The target is a t-SNARE coiled-coil homology domain-containing protein from unclassified Caudoviricetes.

Target sequence: MNEEVDKARSVSNEVISETVRKSTENLKEMEDDFRLVRKKLRKIGDRIKFERKKLDIYNEEIKRRVKYGIW

Starting minibinder, 92 residues: MSQEDAFKAVLDLFDRYEAAMERAGNKPSKTTSRLLSIISNVLDLIAAGKLTKKDRDAVLAELEANRGKYTSEASRILVEAILVLLGYFVIS

The two are predicted to dock like this:
């Protein structure tokens, strides 16, 4: 990290401005990439929860029918 | 481990990834970028119900070929997340 401070102190204002711009873009791109991945995972999680609830409903109906001899 | 348990584990790993990246100063890395791309593609296949054993084996081969590059905490967390996804979401 100290090497990067020394480098920043040795370059022109134009180089600093361009470095800040590029680094800001890189950080945003990396954050956007991860946000997309997390969004995709959330969609899959919602599908799993939905199917679990559906399965619970039909398993309970099977149990009811077995209890009353109609399965 | 159920798919629901695997999903929760991956969510926890993503929280840990964010923390690891923050501790490392949120520095861009080609290695973590590639791993995120792999995760994105695997999740697309999972969502489509099309993640096959062949797909899993191809991803595992890439991870093994690049094993020496996964030295950061953030990269190891992403590799672990991939392994969980491949372990529990492959179609039979």
């Amino acid at each position: 990290m100290n090497e990067e401070v020394d480098k920043a102190r040795s370059v022109s204002n134009e180089v600093i401005s361009e470095t800040v711009r590029k680094s800001t873009e890189n950080l945003k791109e990396m954050e956007d990439d991860f946000r997309l991945v997390r969004k995709k995972l959330r969609k899959i999680g919602d599908r799993i929860k939905f199917e679990r609830k559906k399965l619970d409903i039909y398993n309970e109906e099977i149990k009811r029918r077995v209890k009353y001899g109609i399965w | 481990m159920s798919q629901e348990d695997a999903f929760k584990a991956v969510l926890d790993l993503f929280d840990r990834y964010e923390a690891a990246m923050e501790r490392a100063g949120n520095k861009p890395s080609k290695t973590t970028s590639r791993l995120l791309s792999i995760i994105s593609n695997v999740l697309d296949l999972i969502a489509a119900g099309k993640l096959t054993k062949k797909d899993r084996d191809a991803v595992l081969a890439e991870l093994e070929a690049n094993r020496g590059k996964y030295t950061s905490e953030a990269s190891r967390i992403l590799v672990e997340a991939i392994l969980v996804l491949l372990g529990y979401f492959v179609i039979s």

Every structure and binding outcome here comes from computation, and none has been measured in an experiment.

## Step 1: L11I

What is the expected affinity change for the binder swap L11I? A decrease, so the starting design stays.

L11 sits on the binder's first helix and rests against the target's L41. Isoleucine is just as greasy, but it branches closer to the backbone, which may suit this helical position less well. The variant cannot be placed on the target with confidence, so that explanation remains a guess.

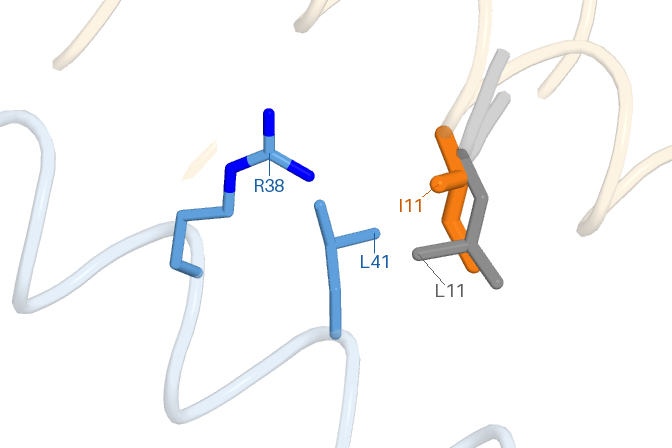
L11I beside the target's R38 and L41, with the old side chain in gray, the new one in orange and target residues in blue. Dashes in these pictures mark polar contacts in a single prediction; a bond that most other predictions lack is treated as absent in the text.

## Step 2: T32I

The T32I variant and the starting design are predicted to bind about equally: true or false? False; the variant is predicted to bind better and becomes the best design so far.

T32, on the binder's second helix, makes no steady contact with the target. Isoleucine reaches the target's M30, and a nonpolar side chain is probably a better partner for methionine than a small polar one. Elsewhere, the binder's E4 and P28 pick up packing against the target's R52 and L27, respectively.

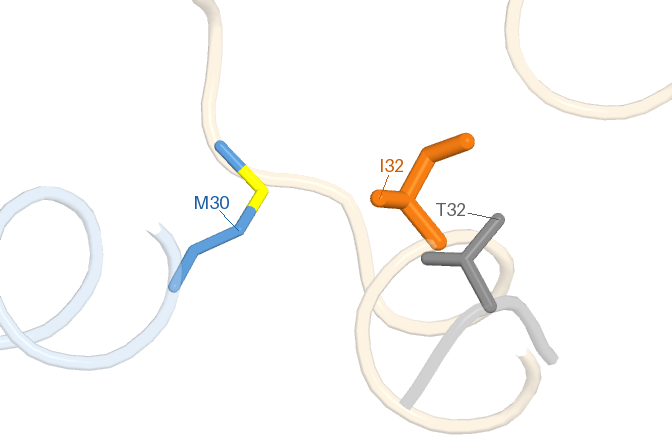
The T32I swap and the target's M30.

## Step 3: Y17F

Which is modelled to bind more strongly, Y17F or the best design so far? The best design so far, which keeps its tyrosine.

Either ring at this first-helix position lies against the target's F34, though the variant loses the distant packing between binder E4 and target R52. The swap removes only a hydroxyl group. That group seems to be useful, but the local contacts do not show why.

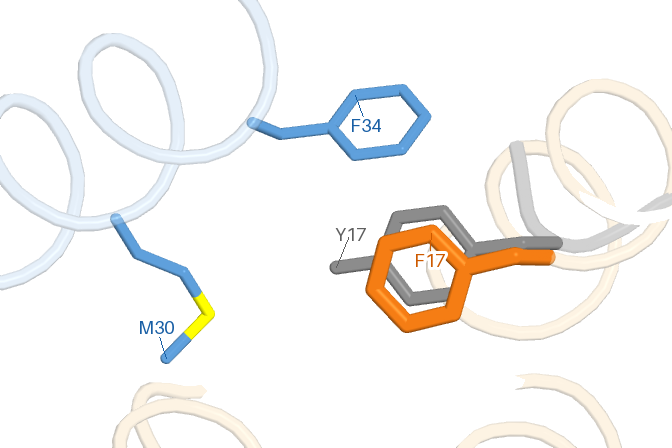
Y17F with the target's M30 and F34.

## Step 4: N26G

Does N26G enhance predicted binding? No, it is essentially unaltered, and the swap is not kept.

The binder's N26 lies in the loop between its first two helices and only grazes the target's L27 in this model. Glycine does the same, which suggests that the asparagine side chain adds little to the interface.

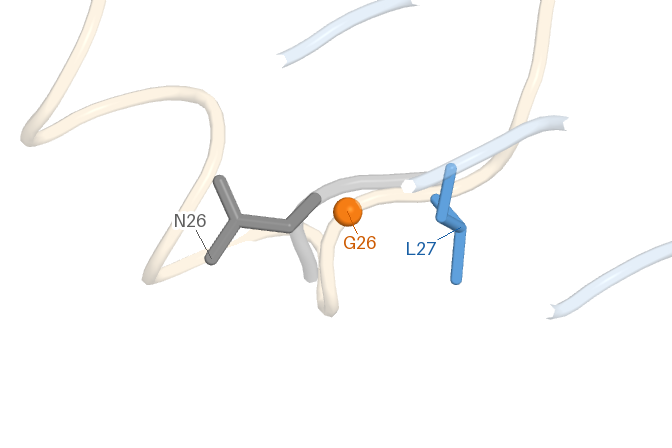
The binder's N26G swap near the target's L27.

## Step 5: E18W

True or false: E18W weakens predicted binding. True, and by a wide margin, so E18 stays.

From the first helix, E18 leans on the target's F34 and forms a salt bridge with its R38. Tryptophan has no negative charge to offer the arginine and needs much more room. Either change could be responsible, but the modelling finds no reliable arrangement of this complex to inspect.

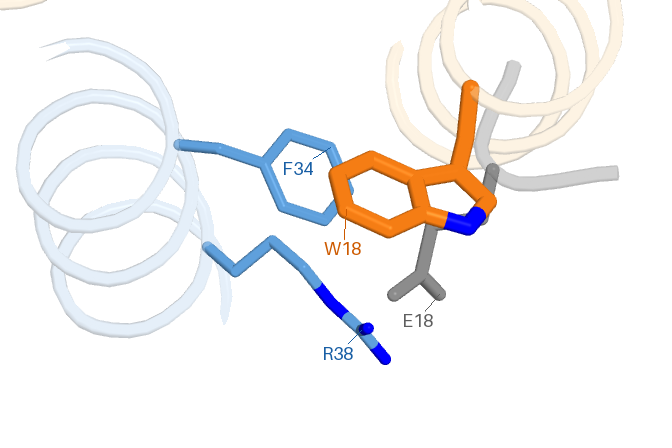
E18W alongside the target's F34 and R38.

## Step 6: F14Q

How is affinity expected to change with F14Q? It falls sharply, and the swap is dropped.

F14 projects from the first helix into a patch made of the target's F34, V37, R38 and L41. Glutamine loses touch with V37 while keeping the rest, and its polar amide is probably a poor substitute for a broad ring on this largely oily surface. The binder's F7 gains contact with the target's I44 and I48, evidently without making up the difference.

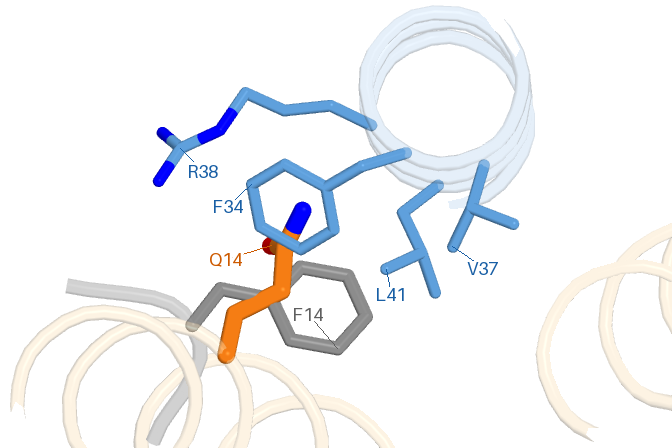
F14Q among the target's F34, V37, R38 and L41.

## Step 7: I32Y

Is it true that I32Y and the best design so far bind about equally in the model? No; the variant is predicted to bind worse, so isoleucine carries forward.

Tyrosine still meets the target's M30, and the binder's P28 now touches that methionine too, so lost contacts are not the explanation. With threonine and tyrosine both behind isoleucine, a reasonable inference is that position 32 prefers a nonpolar side chain of moderate size.

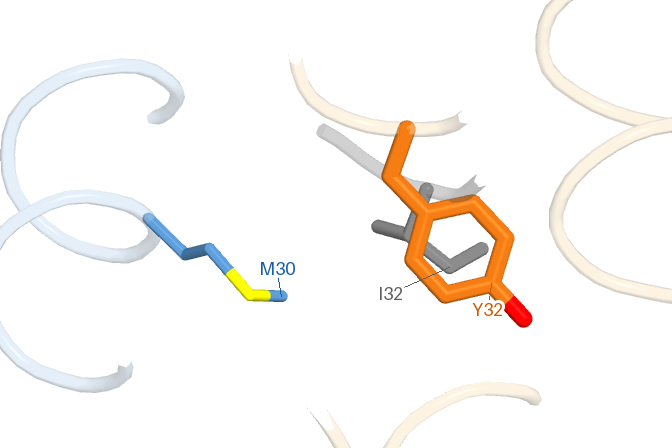
I32Y next to the target's M30.

## Step 8: S33G

How does S33G rank against the best design so far in computed binding? They look equivalent, and serine stays.

S33, on the second helix, just brushes the target's M30. Glycine has no lasting contact with the target, and the packing of binder E4 against target R52 also disappears. Since the same packing went missing in step 3, its loss alone is unlikely to explain that earlier decline.

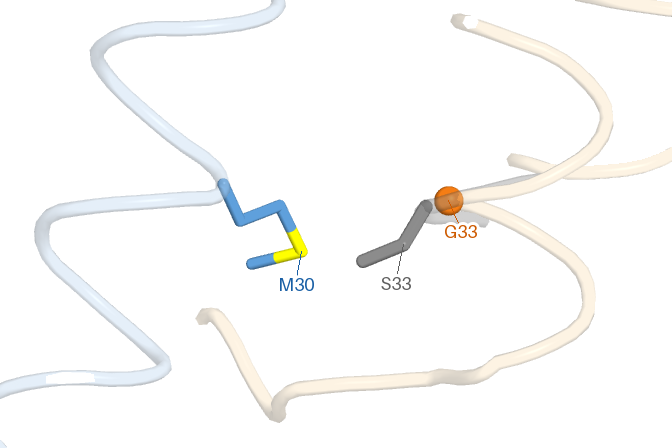
S33G shown with the target's M30.

## Step 9: K27Y

Is K27Y predicted to enhance binding? Yes, and it joins T32I in the best design so far.

The binder's K27 is a loop residue that makes only glancing contact with the target's M30. Tyrosine skims both L27 and M30 on the target, while the binder's M21 loses its contact with M30. An uncharged ring may suit that nonpolar neighborhood better than lysine, although such light contacts do not fully account for the gain.

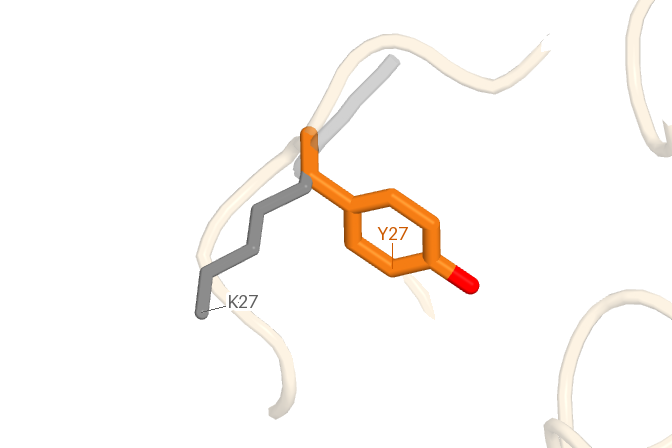
The K27Y swap, with no target residue close enough to be drawn.

## Step 10: Y17F with Y27 present

True or false: Y17F weakens the modelled binding of this updated design. True, and this time the drop is large. Y17 stays.

Phenylalanine again preserves the contact with the target's F34. The binder even adds packing, from F7 to the target's I44 and I48 and from M21 to its M30. The contacts leave the loss unexplained, but seeing it in two backgrounds strengthens the case that the hydroxyl matters.

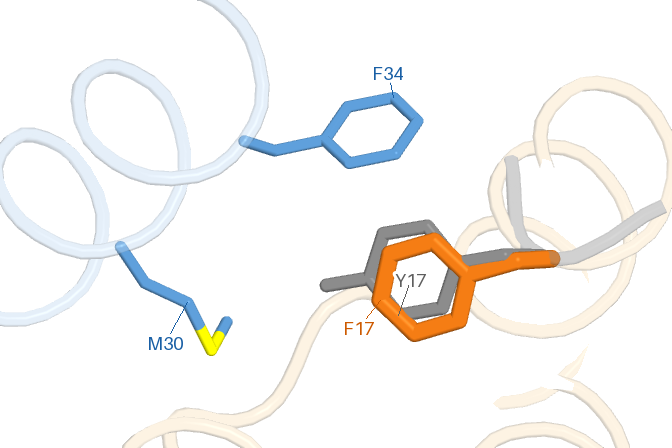
Y17F in close-up with the target's M30 and F34.

## Step 11: A47W

What affinity change is expected from A47W? None to speak of, so alanine remains.

A47, on the second helix, touches the target's I44 and makes a backbone hydrogen bond to its R47. Tryptophan retains both interactions and also spreads over the target's K43 and R47. Lying against these long, flexible, charged side chains may simply be worth little.

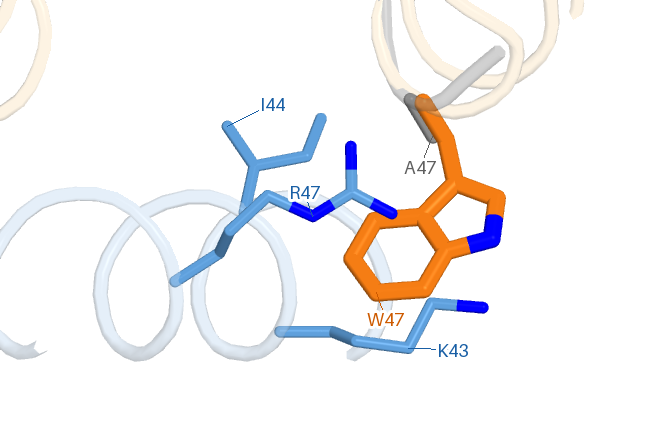
A47W with the target's K43, I44 and R47.

## Step 12: S37K

S37K and the best design so far have about the same predicted affinity: true or false? True, and the swap is left behind.

S37 on the second helix has no consistent partner on the target. Lysine forms a salt bridge with the target's D33, and the binder's L36 gains contact with the target's M30. Salt bridges often repay little more than the cost of shedding water and pinning down a flexible side chain, which may be the case here.

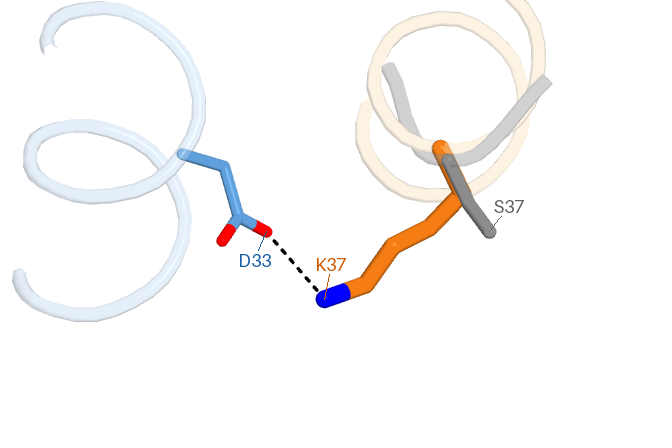
S37K and the target's D33.

## Step 13: I46V

Which is predicted to hold the target more tightly, I46V or the best design so far? Neither; they come out about level, and I46 is retained.

Both side chains reach the target's I44 from the second helix, and the valine variant adds a backbone hydrogen bond to the target's R47. The position appears to tolerate a slightly shorter branched side chain that preserves the nonpolar contact.

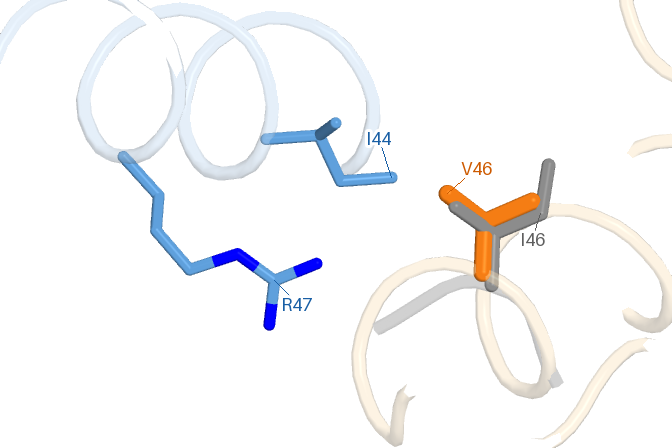
I46V beside the target's I44 and R47.

## Step 14: S40Y

Does S40Y improve computed binding? No, it reduces it greatly, so serine stays.

S40 sits on the second helix and hydrogen-bonds to the target's K40. Tyrosine gives up that bond and presses against the target's L36, V37 and K40. The likely trouble is a bulky ring in a spot suited to a small polar group, where it may keep the helices from settling together.

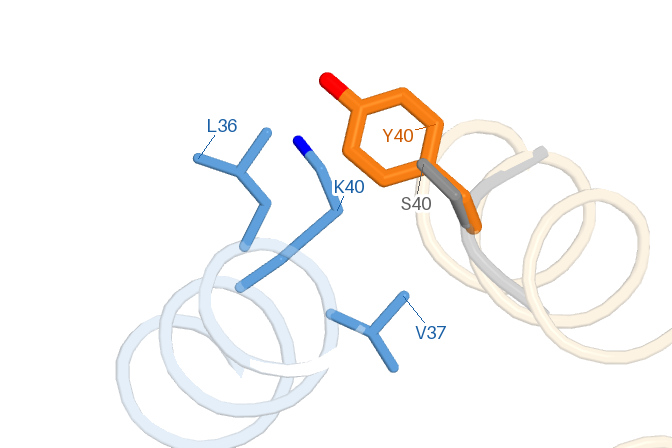
S40Y with the target's L36, V37 and K40.

## Step 15: D44S

True or false: D44S is expected to make the design a weaker binder. True; predicted binding weakens, and aspartate is kept.

One helical turn beyond S40, the binder's D44 forms a salt bridge with the target's K40. Serine replaces this with a hydrogen bond, and the binder's S40 adds a backbone hydrogen bond to the same lysine. These neutral interactions apparently fall short of a matching negative charge.

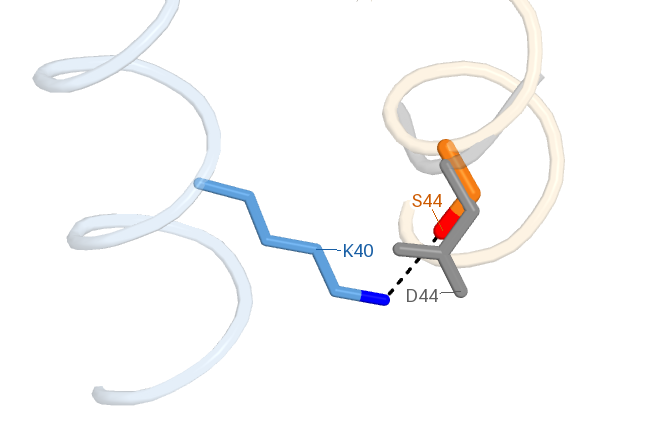
D44S next to the target's K40.

## Step 16: F7V

What does F7V do to expected affinity? It raises it, and the swap joins T32I and K27Y in the best design so far.

F7, early in the first helix, lies against the target's L41 and G45, and valine keeps the same partners. Elsewhere, binder L11 gains the target's R42, while binder L36 trades the target's D33 for its M30. The smaller side chain may let the binder seat itself a little differently, to the benefit of other residues.

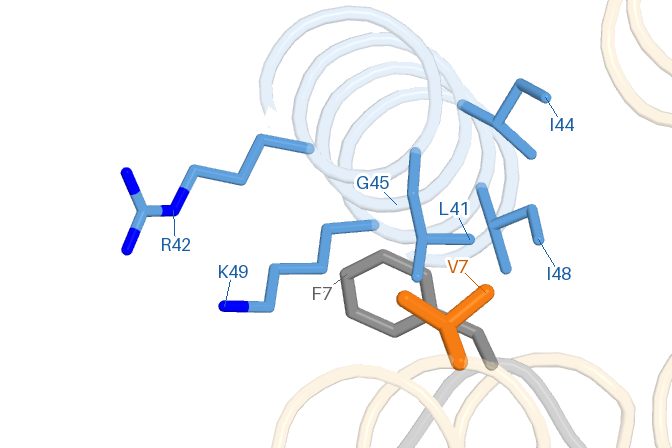
F7V with the target's L41, R42, I44, G45, I48 and K49.

## Step 17: V90P

Is it true that V90P roughly matches the best design so far in predicted binding? It is, and valine stays.

Position 90 is in a loop near the binder's C-terminus, where neither valine nor proline makes sustained contact with the target. The neighboring F89 picks up the target's I44, perhaps because proline constrains the backbone, but with no clear benefit.

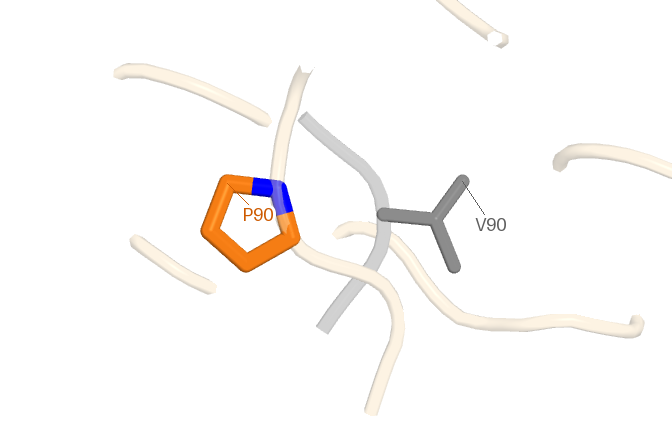
The V90P swap, with no target residue near enough to show.

## Step 18: F14Q with V7 present

Between F14Q and the best design so far, which has the stronger modelled binding? The best design so far, by a long way, so F14 stays.

Glutamine still touches the target's F34 and R38 and now hydrogen-bonds to R38, but it lacks phenylalanine's contacts with V37 and L41. Binder L11 also loses the target's R42, while binder Y27 and L36 gain the target's M1 and D33, respectively. As in step 6, the ring's nonpolar coverage seems hard to replace.

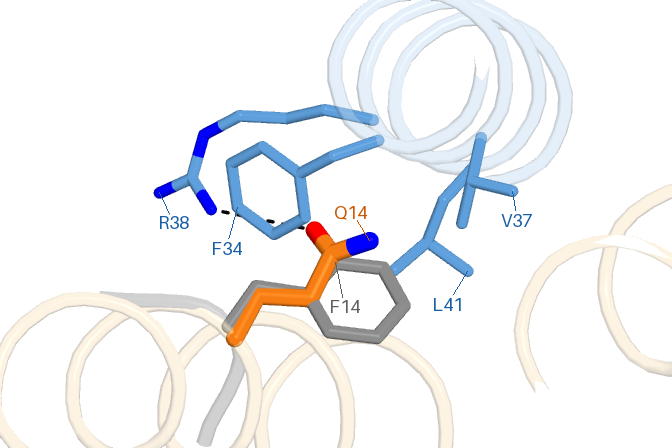
F14Q in close-up with the target's F34, V37, R38 and L41.

## Step 19: L43F

Does L43F strengthen predicted binding? No, it reduces it, and leucine is kept.

From the second helix, L43 nestles among the target's V37, K40, L41 and I44. Phenylalanine reaches the same residues, but binder L36 loses the target's M30 and binder A47 loses its I44. Losses on both sides of the swap suggest that the larger ring nudges the helix out of position.

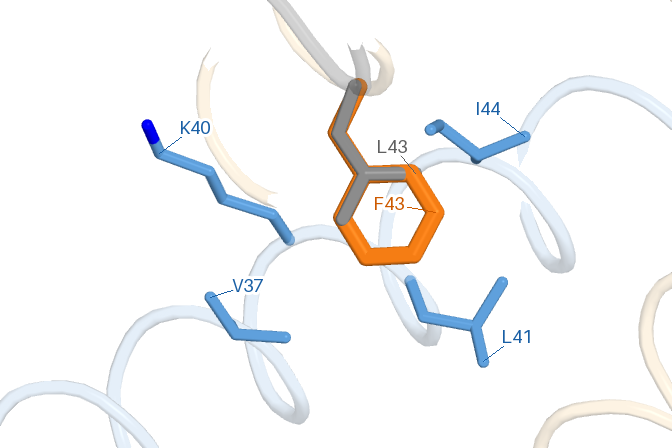
L43F among the target's V37, K40, L41 and I44.

## The design and its target

The best design overall carries F7V, K27Y and T32I, and is predicted to bind far better than the start, with a confidently modelled interface.

Final sequence: MSQEDAVKAVLDLFDRYEAAMERAGNYPSKTISRLLSIISNVLDLIAAGKLTKKDRDAVLAELEANRGKYTSEASRILVEAILVLLGYFVIS

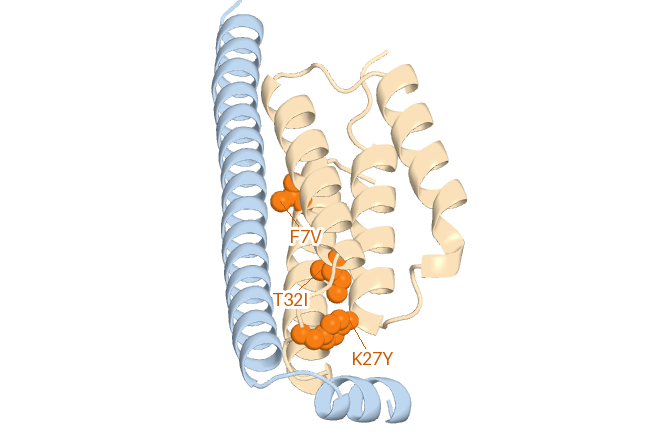
The whole final complex, with the target in pale blue, the binder in pale orange and the side chains that differ from the start as orange spheres.

The predictions favor a binder that covers the target's nonpolar helical stripe, running from L27 and M30 through F34, V37 and L41 to I44 and I48. On the binder's first helix, they prefer phenylalanine at 14, leucine at 11, tyrosine with its hydroxyl at 17, and a compact valine over phenylalanine at 7. On the second, they prefer medium-sized aliphatic side chains at 32 and 43, with L36, I39, I46 and A47 also lining the interface. In the connecting loop, tyrosine does better than lysine at 27.

Beside the stripe, the models favor polar partners for the target's positive charges: binder E18 for target R38, and binder S40 and D44 for target K40. They argue against giving up those acidic side chains, putting polar glutamine at 14, or placing large aromatic rings at binder positions 18, 32, 40 and 43. Extra contacts from binder positions 37 and 47 bring no predicted gain, so this target seems to reward well-fitted side chains more than added contact alone.